The target is an acetyltransferase (GNAT) family protein from Methanosarcinaceae.

Target sequence: MKGFSIFIRGWDNPGLAYMVEIAVEGECQGKGYGSYLLLQSLLYLKKNEISIVTLTVDPNNLRAQHLYCDKFGFEFVEYRKDEYGQGRDRLFLKLDMENWKQ

Starting nanobody, numbered sequentially along the chain: QVQLQESGGGLVQAGGSLRLSCAASGSISRIHLWGWYRQAPGKEREFVAGISSSGNTGYADSVKGRFTISRDNDTVYLQMNSLKPEDTAVYYCAAVADGPDNPNLSSEYWGQGTQVTVSS

Co-folded model of the target and the binder:
């Protein structure tokens, strides 16, 4: 399986990680590998004392919203208009790792 | 197949209220996430509100404080208060649900839309 995830740590909060990107190679997409990669990433972050994970997702990407919110327990925090330029709105999501029981 | 049907749209004066409903029917195992979207003439479809399987909600800034999303079994609602002419659009519900043939594979489903028109 080929995929990657990228996180950056909060500048003033060593227990916070922001997910910049998560990607799975095209041949592996739609087969559960994104869920597996996210799980492994979160387990690693928890082991390294990350307590809060944040990310943004396209408001029109229902499949990704389902993955984050329903399968992994991310919560909607805020809507960010034009976050990645005009018309590039994002939903900001947060996961409290203390309450994460996967 | 899952079918989503919106209702409750119509014509209303600015400052008024409407309550949209969306009911799911057909062969569904479980509905996980709901969303409301809208599209005004000449514009791209935009997010209005979402509600997860745990009941956590999110709203676009333009409707926060005025609209409330809620869910009950196979139905999602959008209470729209303090309506403005800028809210005029076709409103669509959307859902992520498991299909009957493979409950471990979720699909997204969209309603056909209901017109909301807010007169000034």
């Amino acid at each position: 399986m080929k995929g990657f995830s990228i996180f950056i740590r909060g500048w003033d909060n060593p227990g916070l990680a922001y997910m910049v990107e998560i990607a799975v190679e095209g041949e592996c997409q739609g087969k559960g590998y994104g869920s597996y990669l996210l799980l492994q990433s979160l387990l690693y972050l928890k082991k390294n004392e990350i307590s809060i994970v944040t990310l943004t997702v396209d408001p029109n990407n229902l499949r990704a919203q389902h993955l984050y919110c329903d399968k992994f327990g991310f919560e909607f925090v805020e809507y960010r208009k034009d976050e990645y330029g005009q018309g590039r709105d994002r939903l900001f999501l947060k996961l409290d790792m203390e309450n994460w029981k996967q | 197949q899952v079918q989503l049907q919106e209702s409750g749209g119509g014509l209303v004066q600015a400052g008024g209220s409407l309550r949209l409903s969306c009911a799911a029917s057909g062969s569904i195992s479980r509905i996980h996430l709901w969303g409301w979207y809208r599209q005004a003439p000449g514009k791209e479809r935009e997010f209005v509100a979402g509600i997860s399987s745990s009941g956590n909600t999110g709203y676009a800034d333009s409707v926060k404080g005025r609209f409330t999303i809620s869910r009950d079994n196979d139905t999602v609602y959008l209470q729209m208060n303090s309506l403005k002419p800028e809210d005029t659009a076709v409103y669509y519900c959307a859902a992520v649900a498991d299909g009957p043939d493979n409950p471990n594979l979720s699909s997204e489903y969209w309603g056909q839309g209901t017109q909301v028109t807010v007169s000034s």

All structures and outcomes here come from a prediction model rather than from measurement, and real binding may differ.

## Candidate 1: S106A

In the nanobody's CDR3, S106 hydrogen-bonded to H66 on a target helix. Replacing it with alanine left the ranking about the same as that of the starting design, which remained the baseline. Without the hydroxyl, that bond disappeared, but the backbone of A106 bonded to the target's R63. Either the original bond contributed little or the new one made up for it.

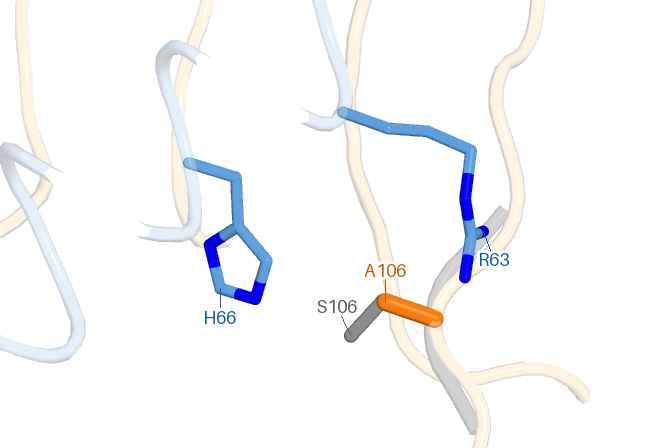
S106A near target R63 and H66, with the old side chain in gray, the new one in orange and target residues in blue. In every panel, a dashed line is a polar contact in that particular model; only those that persist from model to model count as bonds in the text.

## Candidate 2: Y59T and E108H

Y59 in CDR2 only brushed the target's Y79, while E108 in CDR3 lay against the target's L62. With threonine and histidine in their places, the design ranked far worse, and the model could not place it reliably. An imidazole may fit poorly beside L62, or the tyrosine may have supported the nanobody's own fold, but the two substitutions cannot be separated.

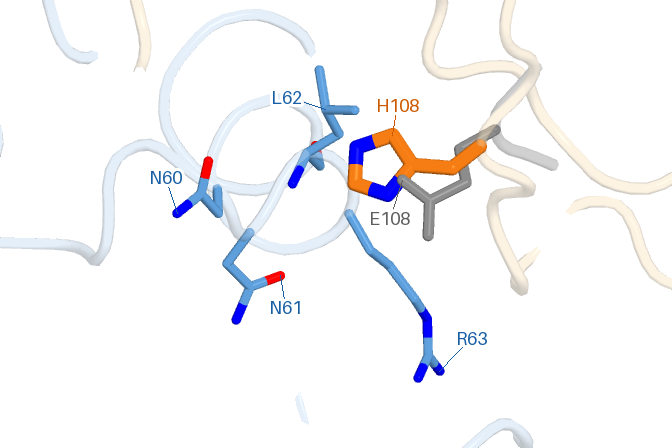
E108H laid onto the baseline pose, with target N60, N61, L62 and R63.

## Candidate 3: A94T

A94, at the base of CDR3, touched the target's L62, as did the nanobody's Y37, V96, E108 and W110. Threonine here ranked far worse and gave no dependable pose. Those residues formed a largely nonpolar pocket around the leucine, and a branched side chain carrying a hydroxyl probably added both bulk and polarity where neither was easily accommodated.

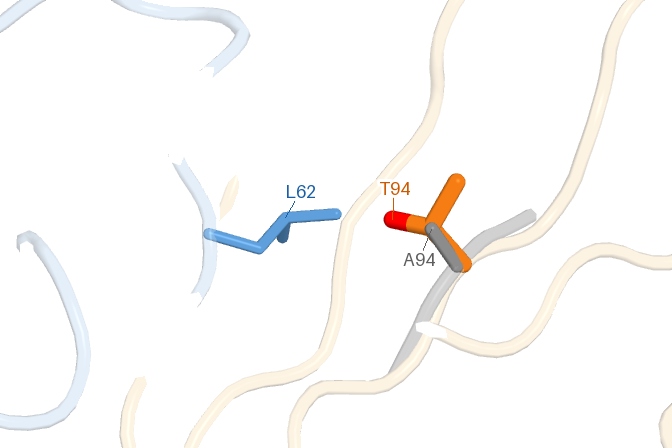
A94T laid onto the baseline pose, beside target L62.

## Candidate 4: S53G

S53 in CDR2 rested against the target's D70 and hydrogen-bonded to it through both backbone and side chain. The glycine variant ranked about level with the baseline and was not carried forward. Only the backbone bond survived, which suggests that the main chain did the useful work here and that the hydroxyl was dispensable.

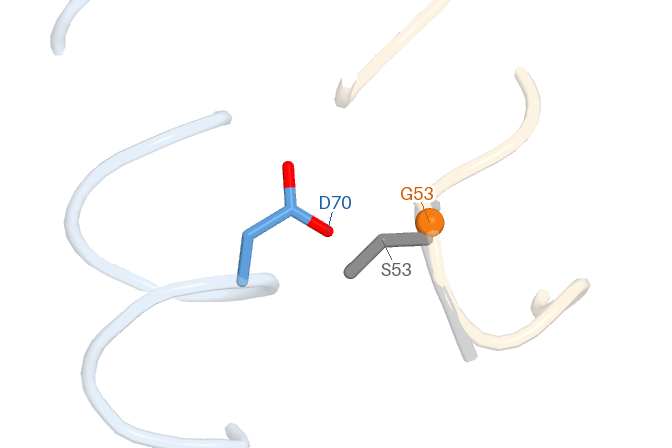
S53G beside target D70.

## Candidate 5: S53N and E108W

This candidate put asparagine at S53, the CDR2 partner of target D70, and tryptophan at E108, next to target L62. It ranked far worse, with no credible placement on the target. Both side chains grew: the asparagine might have disturbed the close backbone approach to D70, and the indole might have crowded the pocket around L62. Either could account for the loss.

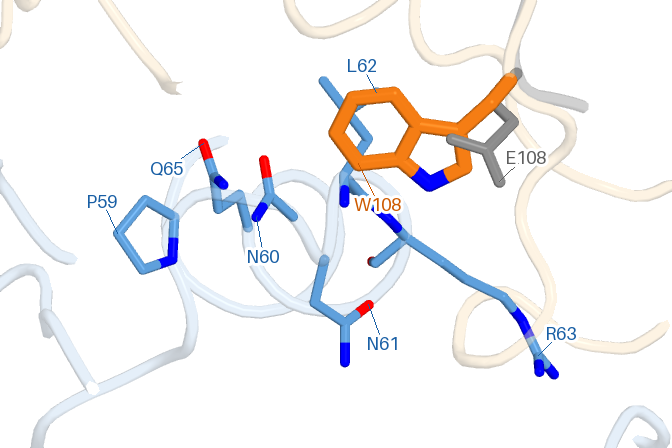
E108W laid onto the baseline pose, with target P59, N60, N61, L62, R63 and Q65.

## Candidate 6: I51Y and S53H

Two CDR2 residues became aromatic: I51, which grazed the target's F76, and S53, which bonded to its D70. The result ranked far worse, and the docking was too uncertain to interpret. Position 51 usually points into a nanobody's core, where tyrosine could distort the loop. A larger residue at 53 had again accompanied a steep fall, though again with a second substitution present.

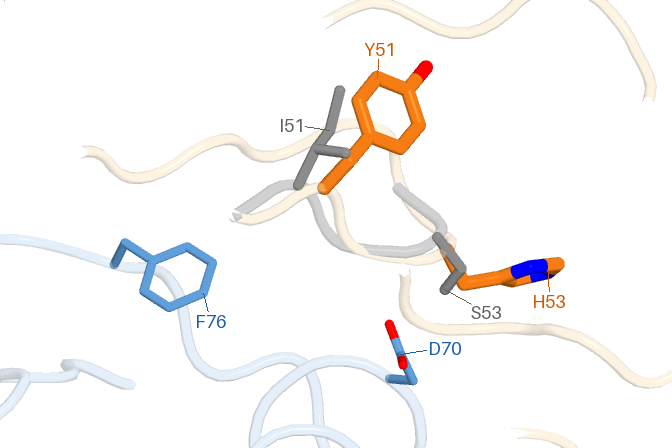
I51Y and S53H, with target D70 and F76.

## Candidate 7: H32K and L33V

In CDR1, H32 leaned on the target's H66 and D70, and L33 on Q65 of the same helix. Changing them to lysine and valine produced a design that ranked far worse and had no well-defined pose. Lysine might seem a natural partner for D70, but any benefit from its charge was perhaps outweighed by losing the flat histidine ring or shortening the leucine.

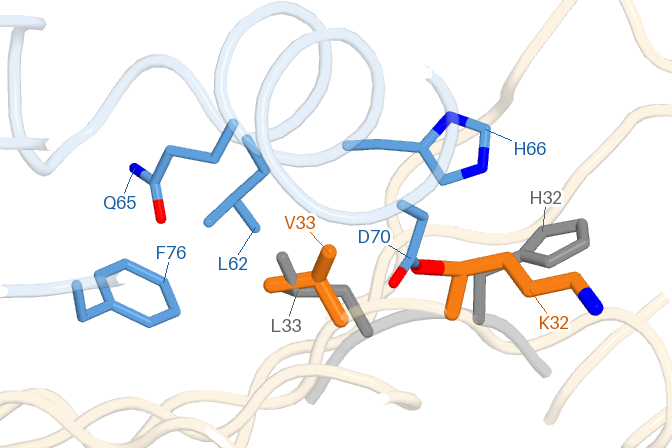
H32K and L33V, with target L62, Q65, H66, D70 and F76.

## Candidate 8: L33V

Here valine alone replaced L33, the CDR1 contact with target Q65. The candidate ranked worse, though less severely than the preceding pair. V33 left Q65, touched the target's L62 and H66, and made a backbone hydrogen bond to D70. Meanwhile the nanobody's A94 and W110 lost touch with L62. The shorter, branched side chain seems to have shifted how the helix sat, gaining local contacts at the pocket's expense. The milder decline also suggests that H32K had added damage of its own.

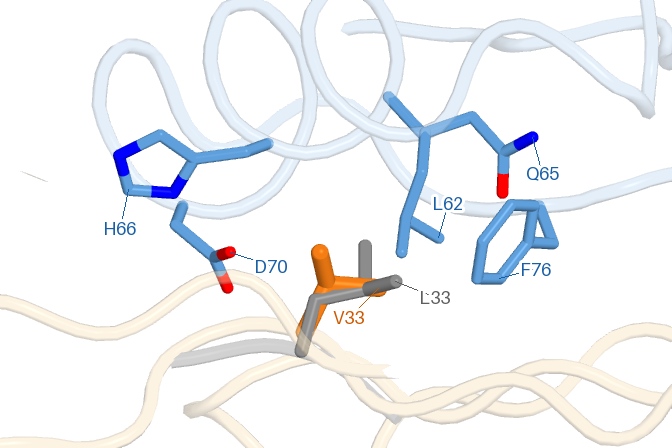
L33V among target L62, Q65, H66, D70 and F76.

## Candidate 9: G50R and N56Q

Both substitutions lay in CDR2. G50 made only glancing contact with the target's F76, while N56 lay along the strand residues E75 and F76 and hydrogen-bonded to the F76 backbone. Together, arginine and glutamine ranked worse. Q56 kept the asparagine's contacts and R50 bonded to the target's Q65, while L62 gained contact with the nanobody's L33 and lost it with A94. The contacts offer no clear explanation, although fitting an arginine into a glycine's space may have been costly.

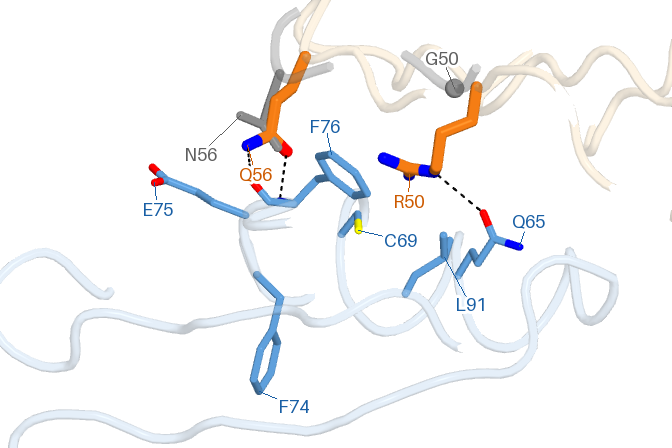
G50R and N56Q, with target Q65, C69, F74, E75, F76 and L91.

## Candidate 10: S52V and G58W

S52 in CDR2 lightly touched the target's C69, D70 and F76, and the nearby G58 just reached F76. Introducing valine and tryptophan made the design rank far worse, and no trustworthy complex emerged. Slight contact need not mean spare room: these small residues may have been what let CDR2 lie close to the target. Which substitution mattered more was unresolved.

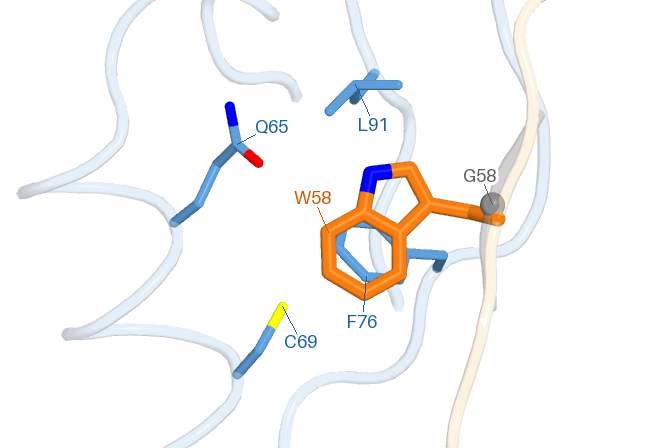
G58W laid onto the baseline pose, with target Q65, C69, F76 and L91.

## Candidate 11: S52G

The same CDR2 serine, at the edge of contact with target C69, D70 and F76, was next changed to glycine alone. This ranked far worse, leaving the model unsure where the nanobody belonged. Such faint contacts hardly explain so large an effect. More plausibly, the serine helped shape the CDR2 turn, a role that neither flexible glycine nor nonpolar valine would be expected to fill.

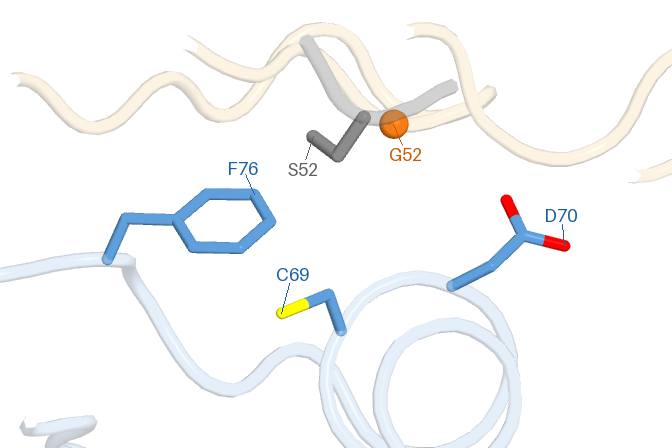
S52G near target C69, D70 and F76.

## Candidate 12: N56S

Serine replaced N56, the CDR2 residue that touched target E75 and F76 and bonded to the latter's backbone. The design ranked better and became the new baseline. S56 kept the hydrogen bond and the E75 contact but no longer lay against F76, and the nanobody's A94 lost contact with target L62. Since no contact was gained, the cause is uncertain; a compact side chain may have made the same bond with less strain.

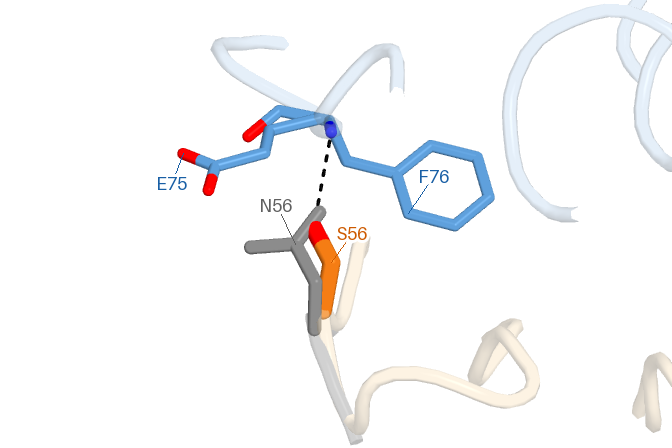
N56S beside target E75 and F76.

## Candidate 13: S52G with S56 in place

Glycine was tried again at S52 of CDR2, still only marginally in contact with target C69, D70 and F76. Against the new baseline it ranked far worse, once more without a reliable pose. The same result in both backgrounds strengthened the inference that this serine had a structural role.

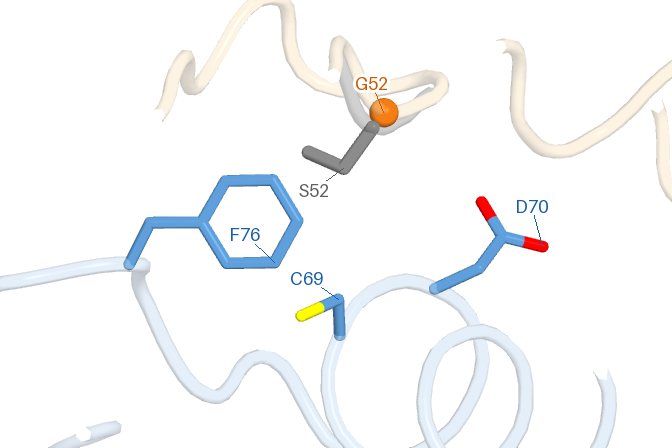
S52G in the S56 background, with target C69, D70 and F76.

## Candidate 14: V96F

V96 in CDR3 sat against the target's L62 and H66. With phenylalanine there, the candidate ranked worse. The ring kept both contacts and reached the target's R63, but the nanobody's H32 came away from D70 and its Y37 from L62. The extra bulk probably wedged the surfaces apart, so that a larger hydrophobic residue gave a poorer overall fit.

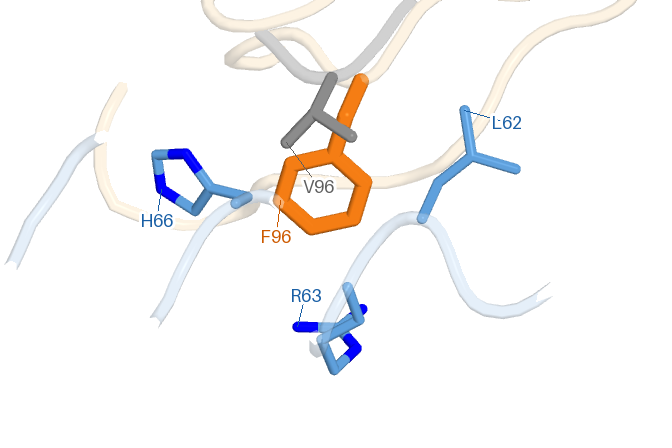
V96F against target L62, R63 and H66.

## Candidate 15: S56D and G58R

In CDR2, aspartate replaced S56, which touched target E75 and bonded to the F76 backbone, and arginine replaced G58, which skimmed F76. The pair ranked far worse. D56 retained the backbone bond but lost the E75 contact, while R58 lay against F76 and hydrogen-bonded to target Q65. Repulsion between D56 and E75 is one possible cause, and crowding at position 58, where tryptophan had also been part of a steep decline, is another.

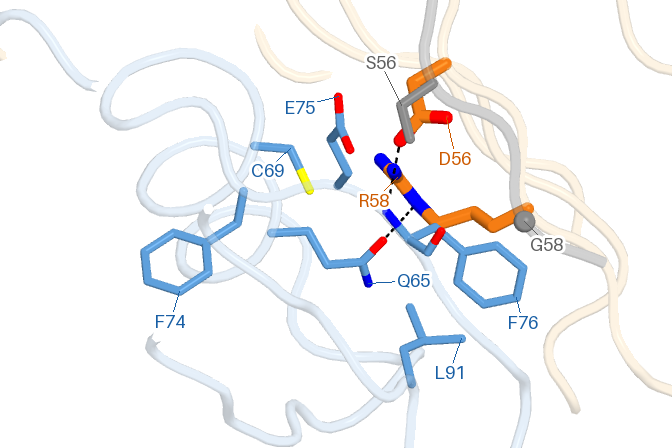
S56D and G58R, with target Q65, C69, F74, E75, F76 and L91.

## Candidate 16: H32N and S56N

H32, the CDR1 contact with target H66 and D70, became asparagine, and S56, beside target E75 and F76, reverted to asparagine. The ranking was essentially unchanged, so the baseline stayed. Both asparagines preserved their predecessors' contacts. In CDR3, D98 gained a hydrogen bond to target H66 and a salt bridge with K71, and the P103 backbone also bonded to K71. These additions may have offset the loss of the favored serine, but H32N was not tested alone.

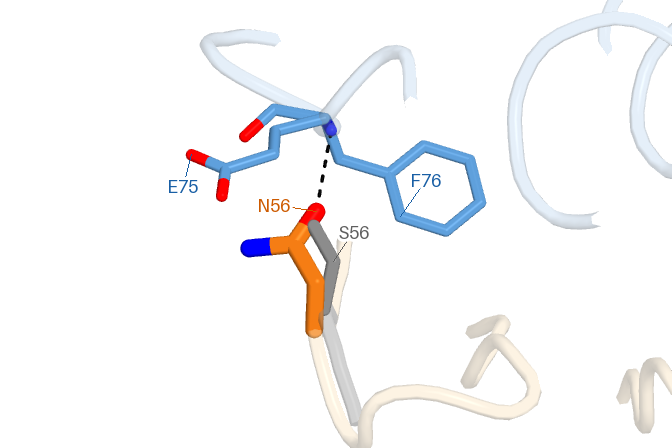
S56N beside target E75 and F76.

## Candidate 17: G50S and S54R

G50 scarcely reached the target's F76, and S54, also in CDR2, had no consistent target contact. With serine at 50 and arginine at 54, the design ranked better, and both were carried into the baseline. S50 hydrogen-bonded to target Q65. R54 bonded to the backbone of D70 and K71 and lay against G73. The nanobody's L33 and A94 also engaged L62, and S52 settled against C69.

Arginine suits the end of a helix, where exposed carbonyls can accept its hydrogen bonds, and serine probably reached Q65 without the crowding suspected for R50. Neither substitution can be credited separately.

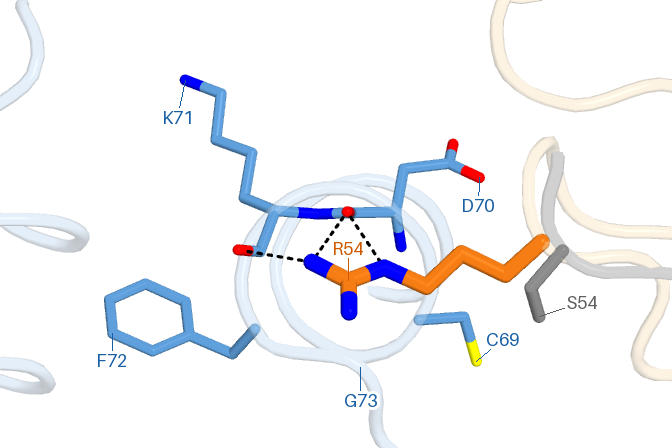
S54R with target C69, D70, K71, F72 and G73.

## Candidate 18: L33V and S50R

By now L33 in CDR1 touched target L62 and Q65 and made a backbone bond to D70, while S50 in CDR2 bonded to Q65. Substituting valine and arginine gave a candidate that ranked far worse and could not be docked with confidence. Each substitution had appeared in earlier declines, and together they probably disrupted the fit around Q65 from both sides.

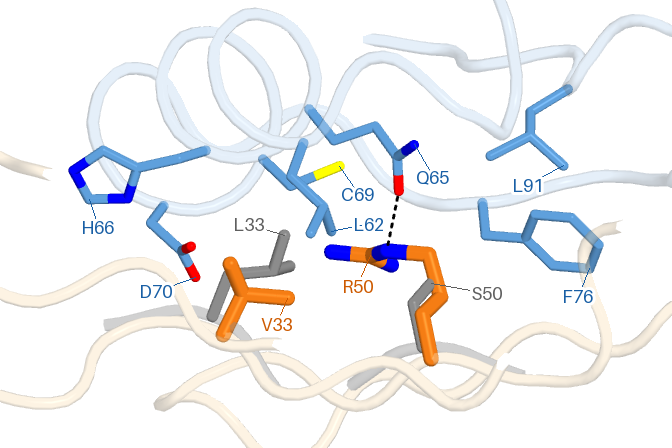
L33V and S50R, with target L62, Q65, H66, C69, D70, F76 and L91.

## The final design

The best design was candidate 17, carrying G50S, S54R and N56S. It ranked far better than the start, and its interface was predicted with moderate confidence.

Final sequence: QVQLQESGGGLVQAGGSLRLSCAASGSISRIHLWGWYRQAPGKEREFVASISSRGSTGYADSVKGRFTISRDNDTVYLQMNSLKPEDTAVYYCAAVADGPDNPNLSSEYWGQGTQVTVSS

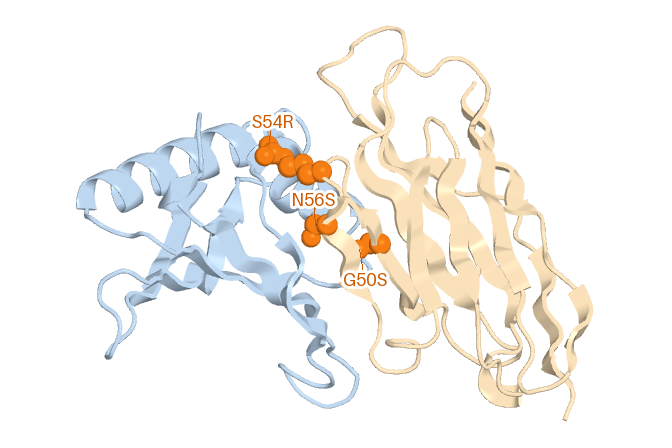
The final complex, with the target in pale blue, the nanobody in pale orange and the side chains that differ from the start as orange spheres.

## What the predictions favor

The predictions favor a close fit around the target helix running from L62 to F72. Its L62 sat among the nanobody's L33, Y37, A94, V96, E108 and W110, where alanine was preferred to threonine at 94, valine to phenylalanine at 96, and leucine to valine at 33. H32 covered the target's H66 and D70, and asparagine could make the same contacts. Beside the helix, the framework's F47 provided an aromatic surface for target P59, Y79 and L91, with A60 and D61 also meeting Y79, though these positions were never varied.

In CDR2, the model favors small polar residues close to the target: serine at 50 for Q65, at 52 probably for loop shape, and at 56 for the F76 backbone. Position 53 appears to need mainly its backbone bond to D70, and the hydroxyl at 106 in CDR3 was similarly expendable. The long side chain that CDR2 gained was arginine at 54, reaching the target's backbone at the helix end.

The clearest things to avoid are removing the serine at 52 and adding bulk around L62. Large residues at 50, 51, 53 and 58, aromatics at 108 and an acid facing E75 are also suspect, though they were only seen in paired substitutions. New contacts did not by themselves improve a design, and the predictions favored those that left the surrounding fit intact.